Designing a minibinder against a Dabb family protein

The target is a Dabb family protein from Candidatus Faecousia sp.

Target sequence: MLRHIVCWKLKGTAEEQERVVCRFREMMDDLQKILPEILSCSIGVNLHEGEEAFDLCVDETFADQPTLEYYLYYPDHVAIRDYMSASSYDKMVFDFLY

Starting binder: SNYALQIASVAKEGEEAKGLKVADRIAALEQLLMRIHSTLAKLFKKQMEAPSQKTKDLIAAGERVLKELRKDDKEAEAEYAVLTGAPSHQ

Predicted structure:
């Protein structure tokens, strides 16, 4: 099993950030309907405050590294990645086997 | 890279796996899923970098194989759960 964790620091006002979060949830919900390879998906807004705090996190589970690579390059995921890249100024990625 | 051969090989081995006992069939299907996922990831990258109809046709062929493997794996996992009383991973 492989865990894929991504966090972002979002651009803009609180209102703009809330719209990004809502849009991200919608796109991820749609993707989950078509990709059974996404074994689990949790999306959270950070409760921790401060300059070090990321704003949004996604926590996903996949069977293995080849399955994650299929997901990462799947066209609908690439569209989500591009949206989040345009909407954020920092990103952290953490992949681990468990 | 001969992607057409990779896809055809996975499809053929998927058909051959249907003759295996359920535990061996699951193991075979999981390995085939890993292979087709890897091939499709490479084809998606190729299509992004250099769009072509040939690559699109290969992606379509690979996606058809993947759909069949997903179905076969889901059915094998359900069969295994019934035979062993173990929870399905669906």
């Amino acid at each position: 099993m492989l865990r894929h964790i991504v966090c972002w620091k979002l651009k803009g006002t609180a209102e703009e950030q809330e719209r990004v979060v809502c849009r991200f949830r919608e796109m991820m919900d749609d993707l989950q309907k078509i990709l059974p390879e996404i074994l689990s998906c949790s999306i959270g807004v950070n409760l921790h405050e401060g300059e070090e705090a990321f704003d949004l996190c996604v926590d996903e589970t996949f069977a293995d590294q080849p399955t994650l690579e299929y997901y990462l390059y799947y066209p609908d995921h690439v569209a989500i990645r591009d949206y989040m890249s345009a909407s954020s100024y920092d990103k952290m990625v953490f992949d681990f086997l468990y | 890279s001969n992607y057409a051969l990779q896809i055809a090989s996975v499809a053929k081995e998927g058909e051959e796996a249907k003759g295996l006992k359920v535990a061996d069939r699951i193991a075979a299907l999981e390995q085939l899923l890993m292979r087709i996922h890897s091939t499709l990831a490479k084809l998606f990258k190729k299509q992004m970098e250099a769009p072509s109809q040939k690559t699109k046709d290969l992606i379509a062929a690979g996606e058809r194989v993947l759909k069949e493997l997903r179905k076969d794996d889901k059915e094998a996992e359900a069969e295994y759960a019934v035979l062993t009383g173990a929870p399905s991973h669906q």

All structures here are computed, and every statement about binding is a prediction drawn from a modeled interface, with nothing measured.

1. Binder Leu40, on helix 2, rests against target Tyr70. What does Leu40→Tyr do? Computed binding goes down sharply, and the complex can no longer be modeled reliably. The space beside the target's ring may be too tight for a second ring.

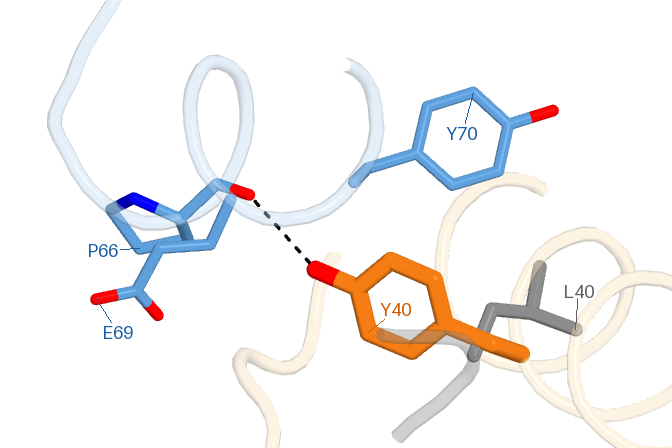
Leu40→Tyr near target Pro66, Glu69 and Tyr70, with the old side chain gray, the new one orange and target residues blue. Dashes in these pictures mark polar contacts in a single prediction; the description keeps to bonds found in a majority of the models.

2. Binder Phe44, on helix 2, lies against target Tyr70, Tyr73, Tyr74 and Pro75, while binder Leu66, on helix 3, touches Tyr70. How does Phe44→Tyr/Leu66→Phe fare? The pair brings a large predicted loss, with no dependable placement on the target. Both side chains grow, so crowding is plausible, though either could be responsible.

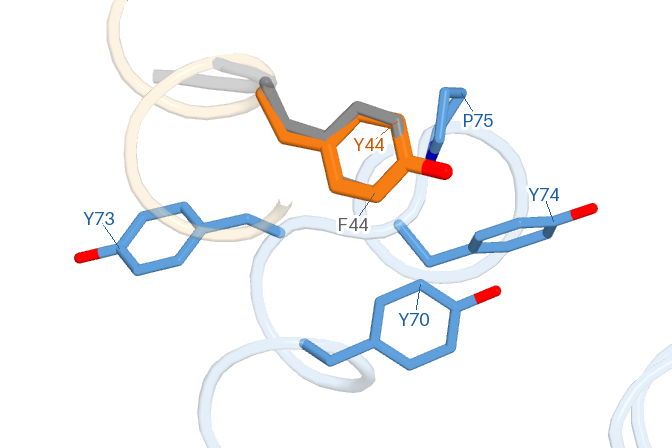
Phe44→Tyr among target Tyr70, Tyr73, Tyr74 and Pro75.

3. Binder Arg70, on helix 3, leans on target Pro36 and forms a salt bridge with target Glu37. What follows from Arg70→Lys? Predicted affinity is lower. Lysine keeps the salt bridge, and binder Met48 picks up target Tyr73, but the Pro36 contact disappears. Arginine's broad, flat tip probably supplies packing as well as charge.

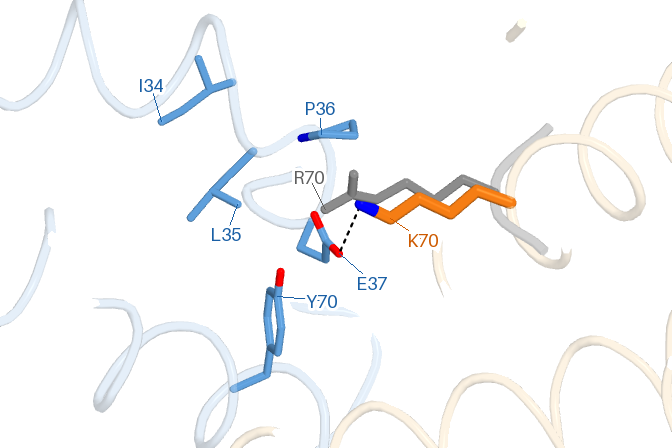
Arg70→Lys beside target Pro36, Glu37 and Tyr70.

4. Binder Glu63, on helix 3, hydrogen-bonds to target Tyr70. What happens when Glu63→Arg reverses its charge? The substitution is expected to reduce affinity. Here arginine only grazes target Tyr74 and Pro75, and the hydrogen bond is gone. A carboxylate is likely the better partner for the tyrosine hydroxyl.

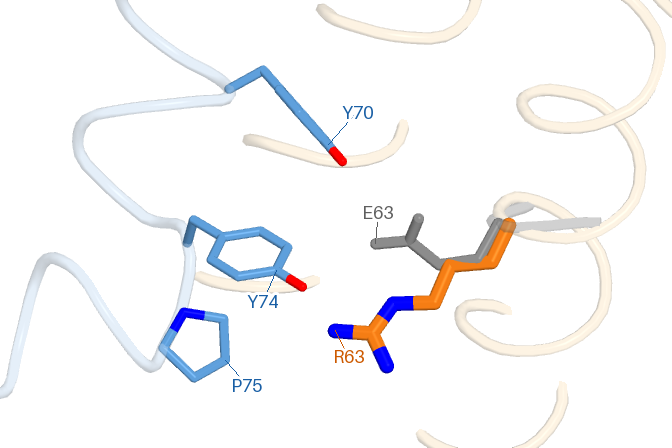
Glu63→Arg with target Tyr70, Tyr74 and Pro75.

5. Binder Phe44 sits among the target's tyrosines and Pro75. What comes of trading its ring for a branched chain, Phe44→Leu? Computed binding goes up, and this variant becomes the current lead. Leucine keeps the same partners, while binder Ala41 and Glu63 gain packing against target Tyr70, and binder Met48 reaches target Tyr73. The smaller side chain may let the helices settle closer.

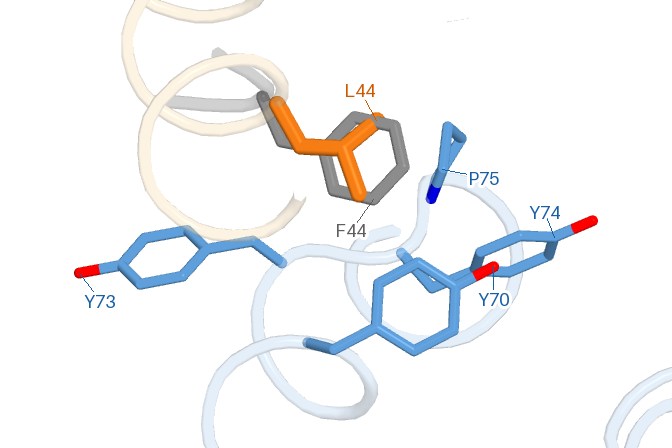
Phe44→Leu among target Tyr70, Tyr73, Tyr74 and Pro75.

6. On binder helix 3, Glu63 and Leu66 meet target Tyr70, and Arg70 meets target Pro36 and Glu37. What does Glu63→Arg/Leu66→Phe/Arg70→His do? Predicted affinity is much lower than for the current lead. Arg63 now bonds to Tyr70 and takes over the Glu37 salt bridge, Phe66 turns from Tyr70 to Pro36 and Glu37, and His70 merely brushes Pro36. Binder Ser38 gains target Pro66, while binder Leu44 loses target Pro75. The new contacts apparently cannot replace the original arrangement.

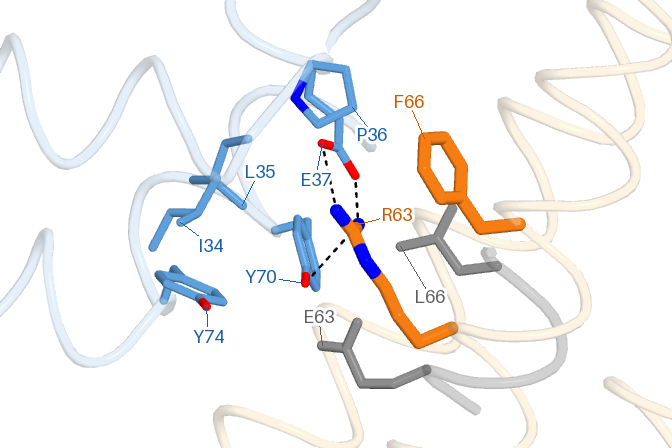
Glu63→Arg and Leu66→Phe near target Pro36, Glu37, Tyr70 and Tyr74.

7. On binder helix 2, Ser38 skims target Pro66 and Lys45 lies along target Tyr73, while Glu63 on helix 3 bonds to target Tyr70. How does Ser38→Tyr/Lys45→Val/Glu63→Leu compare? It is predicted to be strongly deleterious, and the binder's position becomes uncertain. Leucine cannot make glutamate's hydrogen bond, but added bulk at 38 or shorter reach at 45 could also matter.

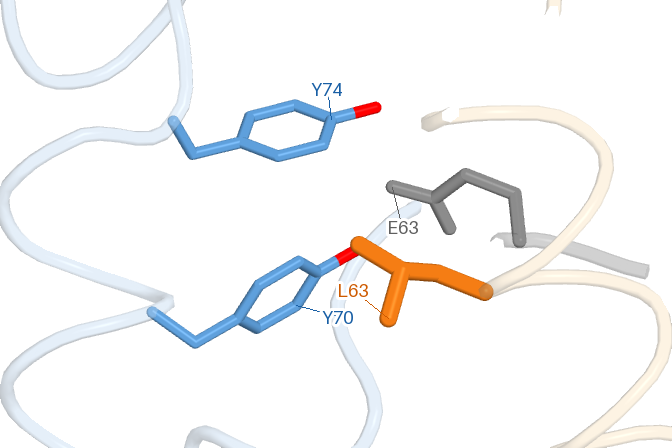
Glu63→Leu, overlaid on the earlier design's pose, with target Tyr70 and Tyr74.

8. Binder Leu40 and Glu63 meet target Tyr70 from different helices. What is the effect of Leu40→Ile/Glu63→Gly? Computed binding drops steeply. Isoleucine still touches Tyr70, whereas glycine makes no lasting contact. The missing hydrogen bond and glycine's tendency to loosen helices are likely causes, although isoleucine's different branching may contribute.

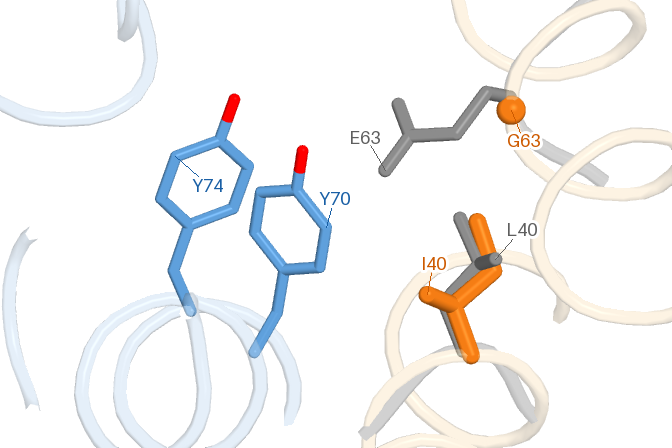
Leu40→Ile and Glu63→Gly with target Tyr70 and Tyr74.

9. Along binder helix 2, Met34 touches target Asp64 and Pro66, Leu44 nestles among the target's tyrosines, and Met48 reaches target Tyr73 and Val78. What about Met34→Glu/Leu44→Met/Met48→Val? The result is a large predicted loss. Glu34 keeps Pro66 but puts negative charge beside Asp64, and Val48 falls short of the target. Met44 retains leucine's partners, though binder Ala41 loses target Tyr70. Repulsion and lost packing may both play a part.

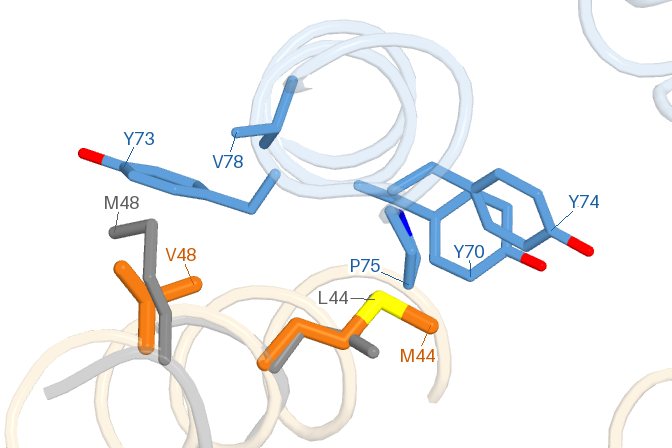
Leu44→Met and Met48→Val near target Tyr70, Tyr73, Tyr74, Pro75 and Val78.

10. Binder Thr39 is on helix 2 but has no steady partner on the target. Does Thr39→Ile matter? It is expected to reduce affinity. Isoleucine makes no lasting contact either, so the interface offers no explanation.

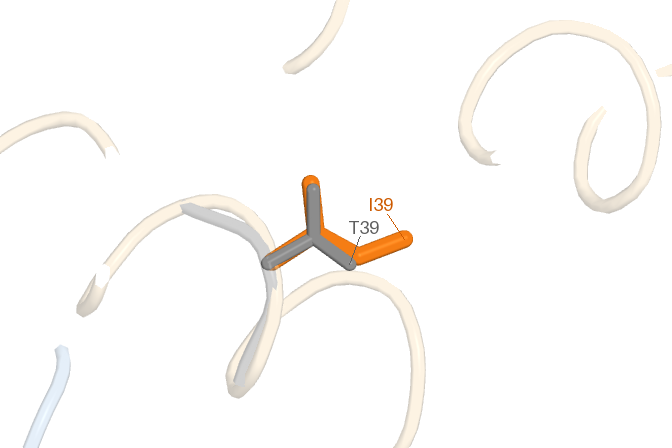
Thr39→Ile, with no target residue near enough to show.

11. Binder His37, on helix 2, hydrogen-bonds to target Glu37 and Thr67 and fits against target Pro66 and Tyr70. With an acid so close, what does His37→Arg do? Predicted affinity is far lower. Arginine forms a salt bridge with Glu37 and still touches Thr67 and Tyr70, but the Thr67 hydrogen bond and the Pro66 contact vanish. This site seems to value histidine's compact, polar ring above a full positive charge.

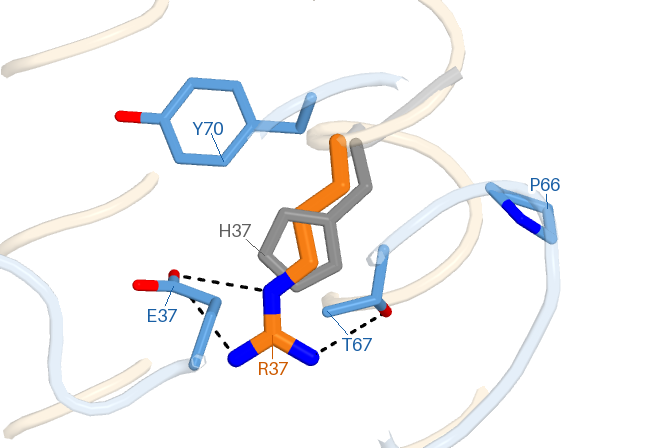
His37→Arg among target Glu37, Pro66, Thr67 and Tyr70.

12. Binder Leu40 touches target Tyr70, binder Lys45 touches Tyr73, and binder Arg70 engages Pro36 and Glu37. Where does Leu40→Ala/Lys45→Ala/Arg70→Lys lead? Computed binding goes down heavily, and no trustworthy complex emerges. Lys70 was already unfavorable alone, and the alanines probably strip away packing against the tyrosines too.

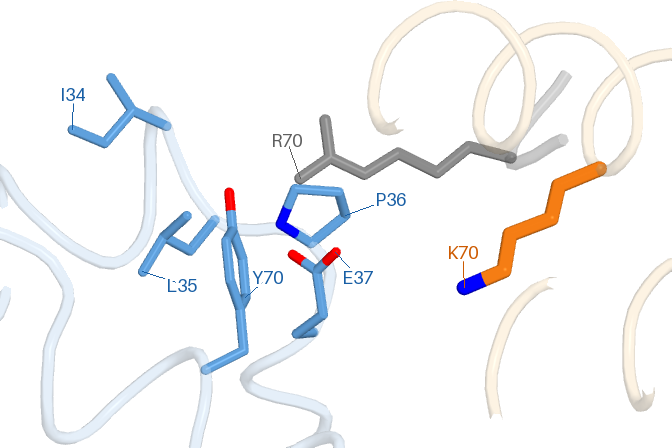
Arg70→Lys, superimposed on the earlier design's pose, near target Pro36, Glu37 and Tyr70.

13. Binder Glu30, on helix 2, and Ala86, in a loop, have no steady contact with the target. What does Glu30→Thr/Ala86→Ser bring? It brings a predicted gain, and both substitutions join Leu44 in the current lead. Neither new residue engages the target, so contacts do not explain the gain, and neither can be credited alone.

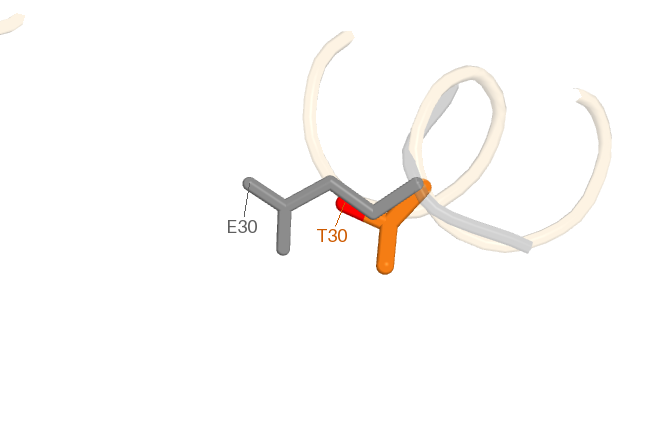
Glu30→Thr, with no target residue within drawing range.

14. Binder His37 hydrogen-bonds to target Glu37 and Thr67, and binder Glu63 to target Tyr70. How does His37→Phe/Glu63→Gln fare? The pair is expected to reduce affinity greatly, and the model cannot settle on a binding position. Phenylalanine lacks histidine's bonding nitrogens, and glutamine is a weaker acceptor than glutamate, so either could undermine the polar contacts.

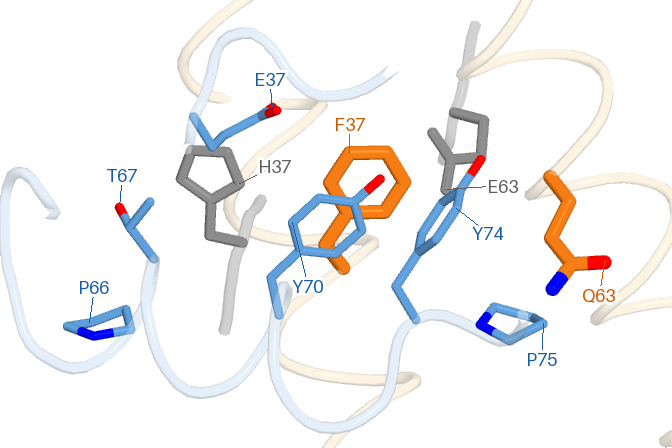
His37→Phe and Glu63→Gln near target Glu37, Pro66, Thr67, Tyr70 and Tyr74.

15. Binder Lys45, on helix 2, lies against the ring of target Tyr73. What happens with Lys45→Phe? It is predicted to be strongly deleterious, leaving no reliable model of the complex. Lysine offers a long, flexible chain with a water-friendly tip, which a rigid, nonpolar ring may be unable to imitate.

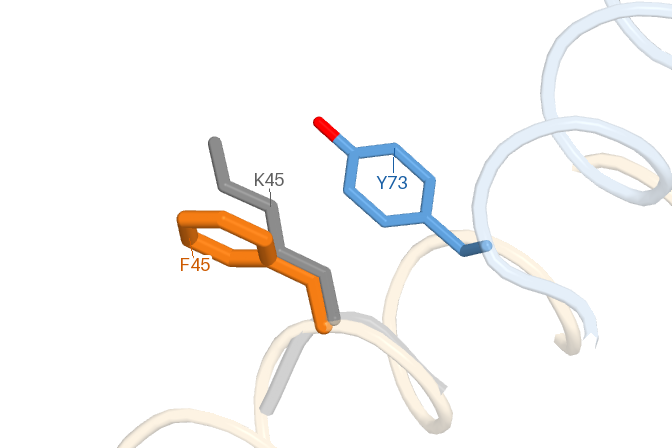
Lys45→Phe, laid over the earlier design's pose, beside target Tyr73.

16. Binder Leu40 and Glu63 contact target Tyr70, and binder Ala41, on helix 2, sits against target Glu69 and Tyr70. What follows from Leu40→Val/Ala41→Leu/Glu63→Asp? There is a large predicted loss, and how the binder sits becomes unclear. Leucine may overfill alanine's small space while the shorter side chains retreat from Tyr70, but these effects cannot be separated here.

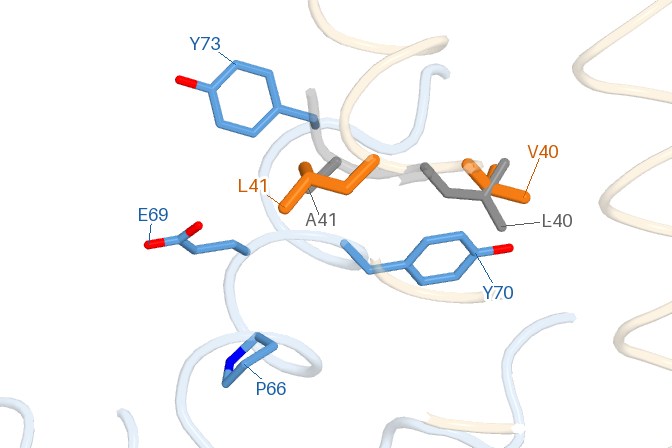
Ala41→Leu and Leu40→Val near target Pro66, Glu69, Tyr70 and Tyr73.

17. Binder Glu63 both bonds to and presses against target Tyr70. What does Glu63→Asp do on its own? Computed binding goes down. Aspartate has the same charge but is a carbon shorter, and it only grazes Tyr70, without the hydrogen bond. Reach therefore appears to matter, and charge alone is not enough.

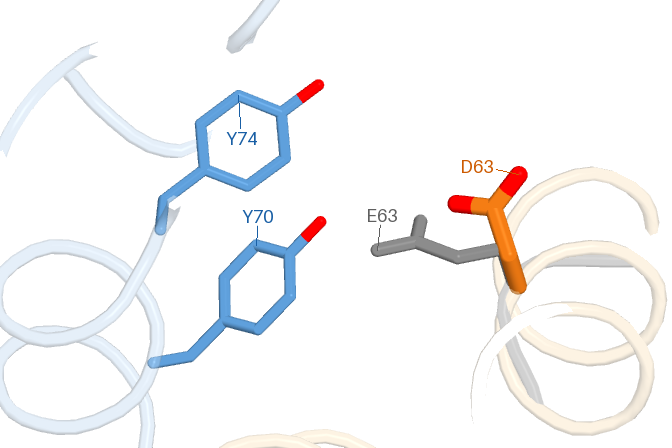
Glu63→Asp with target Tyr70 and Tyr74.

18. Binder Lys18, on helix 1, and Ala81 and Val82, on helix 3, make no lasting contact with the target. What is the effect of Lys18→Arg/Ala81→Ile/Val82→Ala? The set is predicted to be beneficial and is carried forward. The new residues also stay clear of the target. An effect on the binder's own fold is possible, but the contacts reveal neither the cause nor which substitution counts.

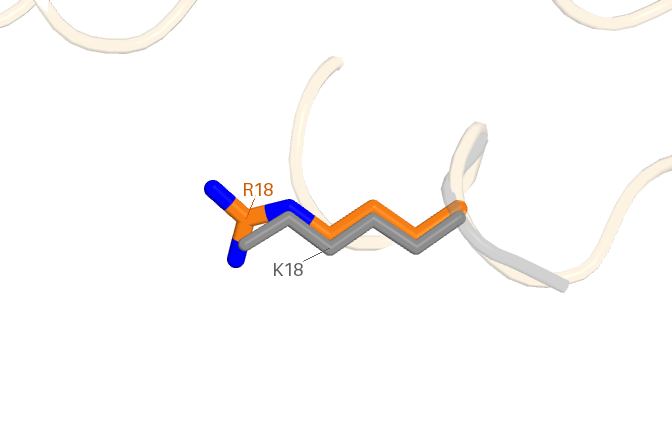
Lys18→Arg, with no target residue close enough to appear.

The best design overall carries Lys18→Arg/Glu30→Thr/Phe44→Leu/Ala81→Ile/Val82→Ala/Ala86→Ser. Its predicted affinity is far higher than the starting binder's, and its interface is modeled with confidence.

Final binder: SNYALQIASVAKEGEEARGLKVADRIAALTQLLMRIHSTLAKLLKKQMEAPSQKTKDLIAAGERVLKELRKDDKEAEAEYIALTGSPSHQ

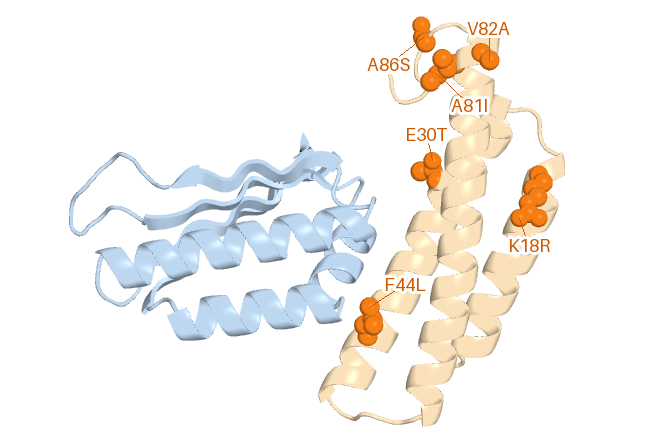
The final complex, with the target pale blue, the binder pale orange and side chains that differ from the start as orange spheres.

What, then, does this target want? The predictions favor a binder whose helices 2 and 3 close around target Tyr70, with Leu40, Ala41, Leu44 and Leu66 providing small or medium aliphatic side chains. Leu44, which also meets target Tyr73 and Pro75, is the only retained substitution that directly contacts the target. The long, flexible side chains of binder Lys45 and Met48 cover target Tyr73, with Met48 extending to Val78, while uncharged binder Met34 lies beside target Asp64.

The favored polar contacts depend on shape and length. Binder His37 bonds to target Glu37 and Thr67, binder Glu63 reaches target Tyr70, and binder Arg70 both pairs with target Glu37 and rests on Pro36.

The predictions argue against aromatic rings at binder positions 40, 44 and 45, arginine at 37 or 63, and the look-alikes Asp63 and Lys70. An acid at 34, a short side chain at 48 and extra bulk at 41 or 66 are also suspect, though these appear only in combinations. Positions away from the interface can move computed binding in either direction, for reasons the contacts do not show.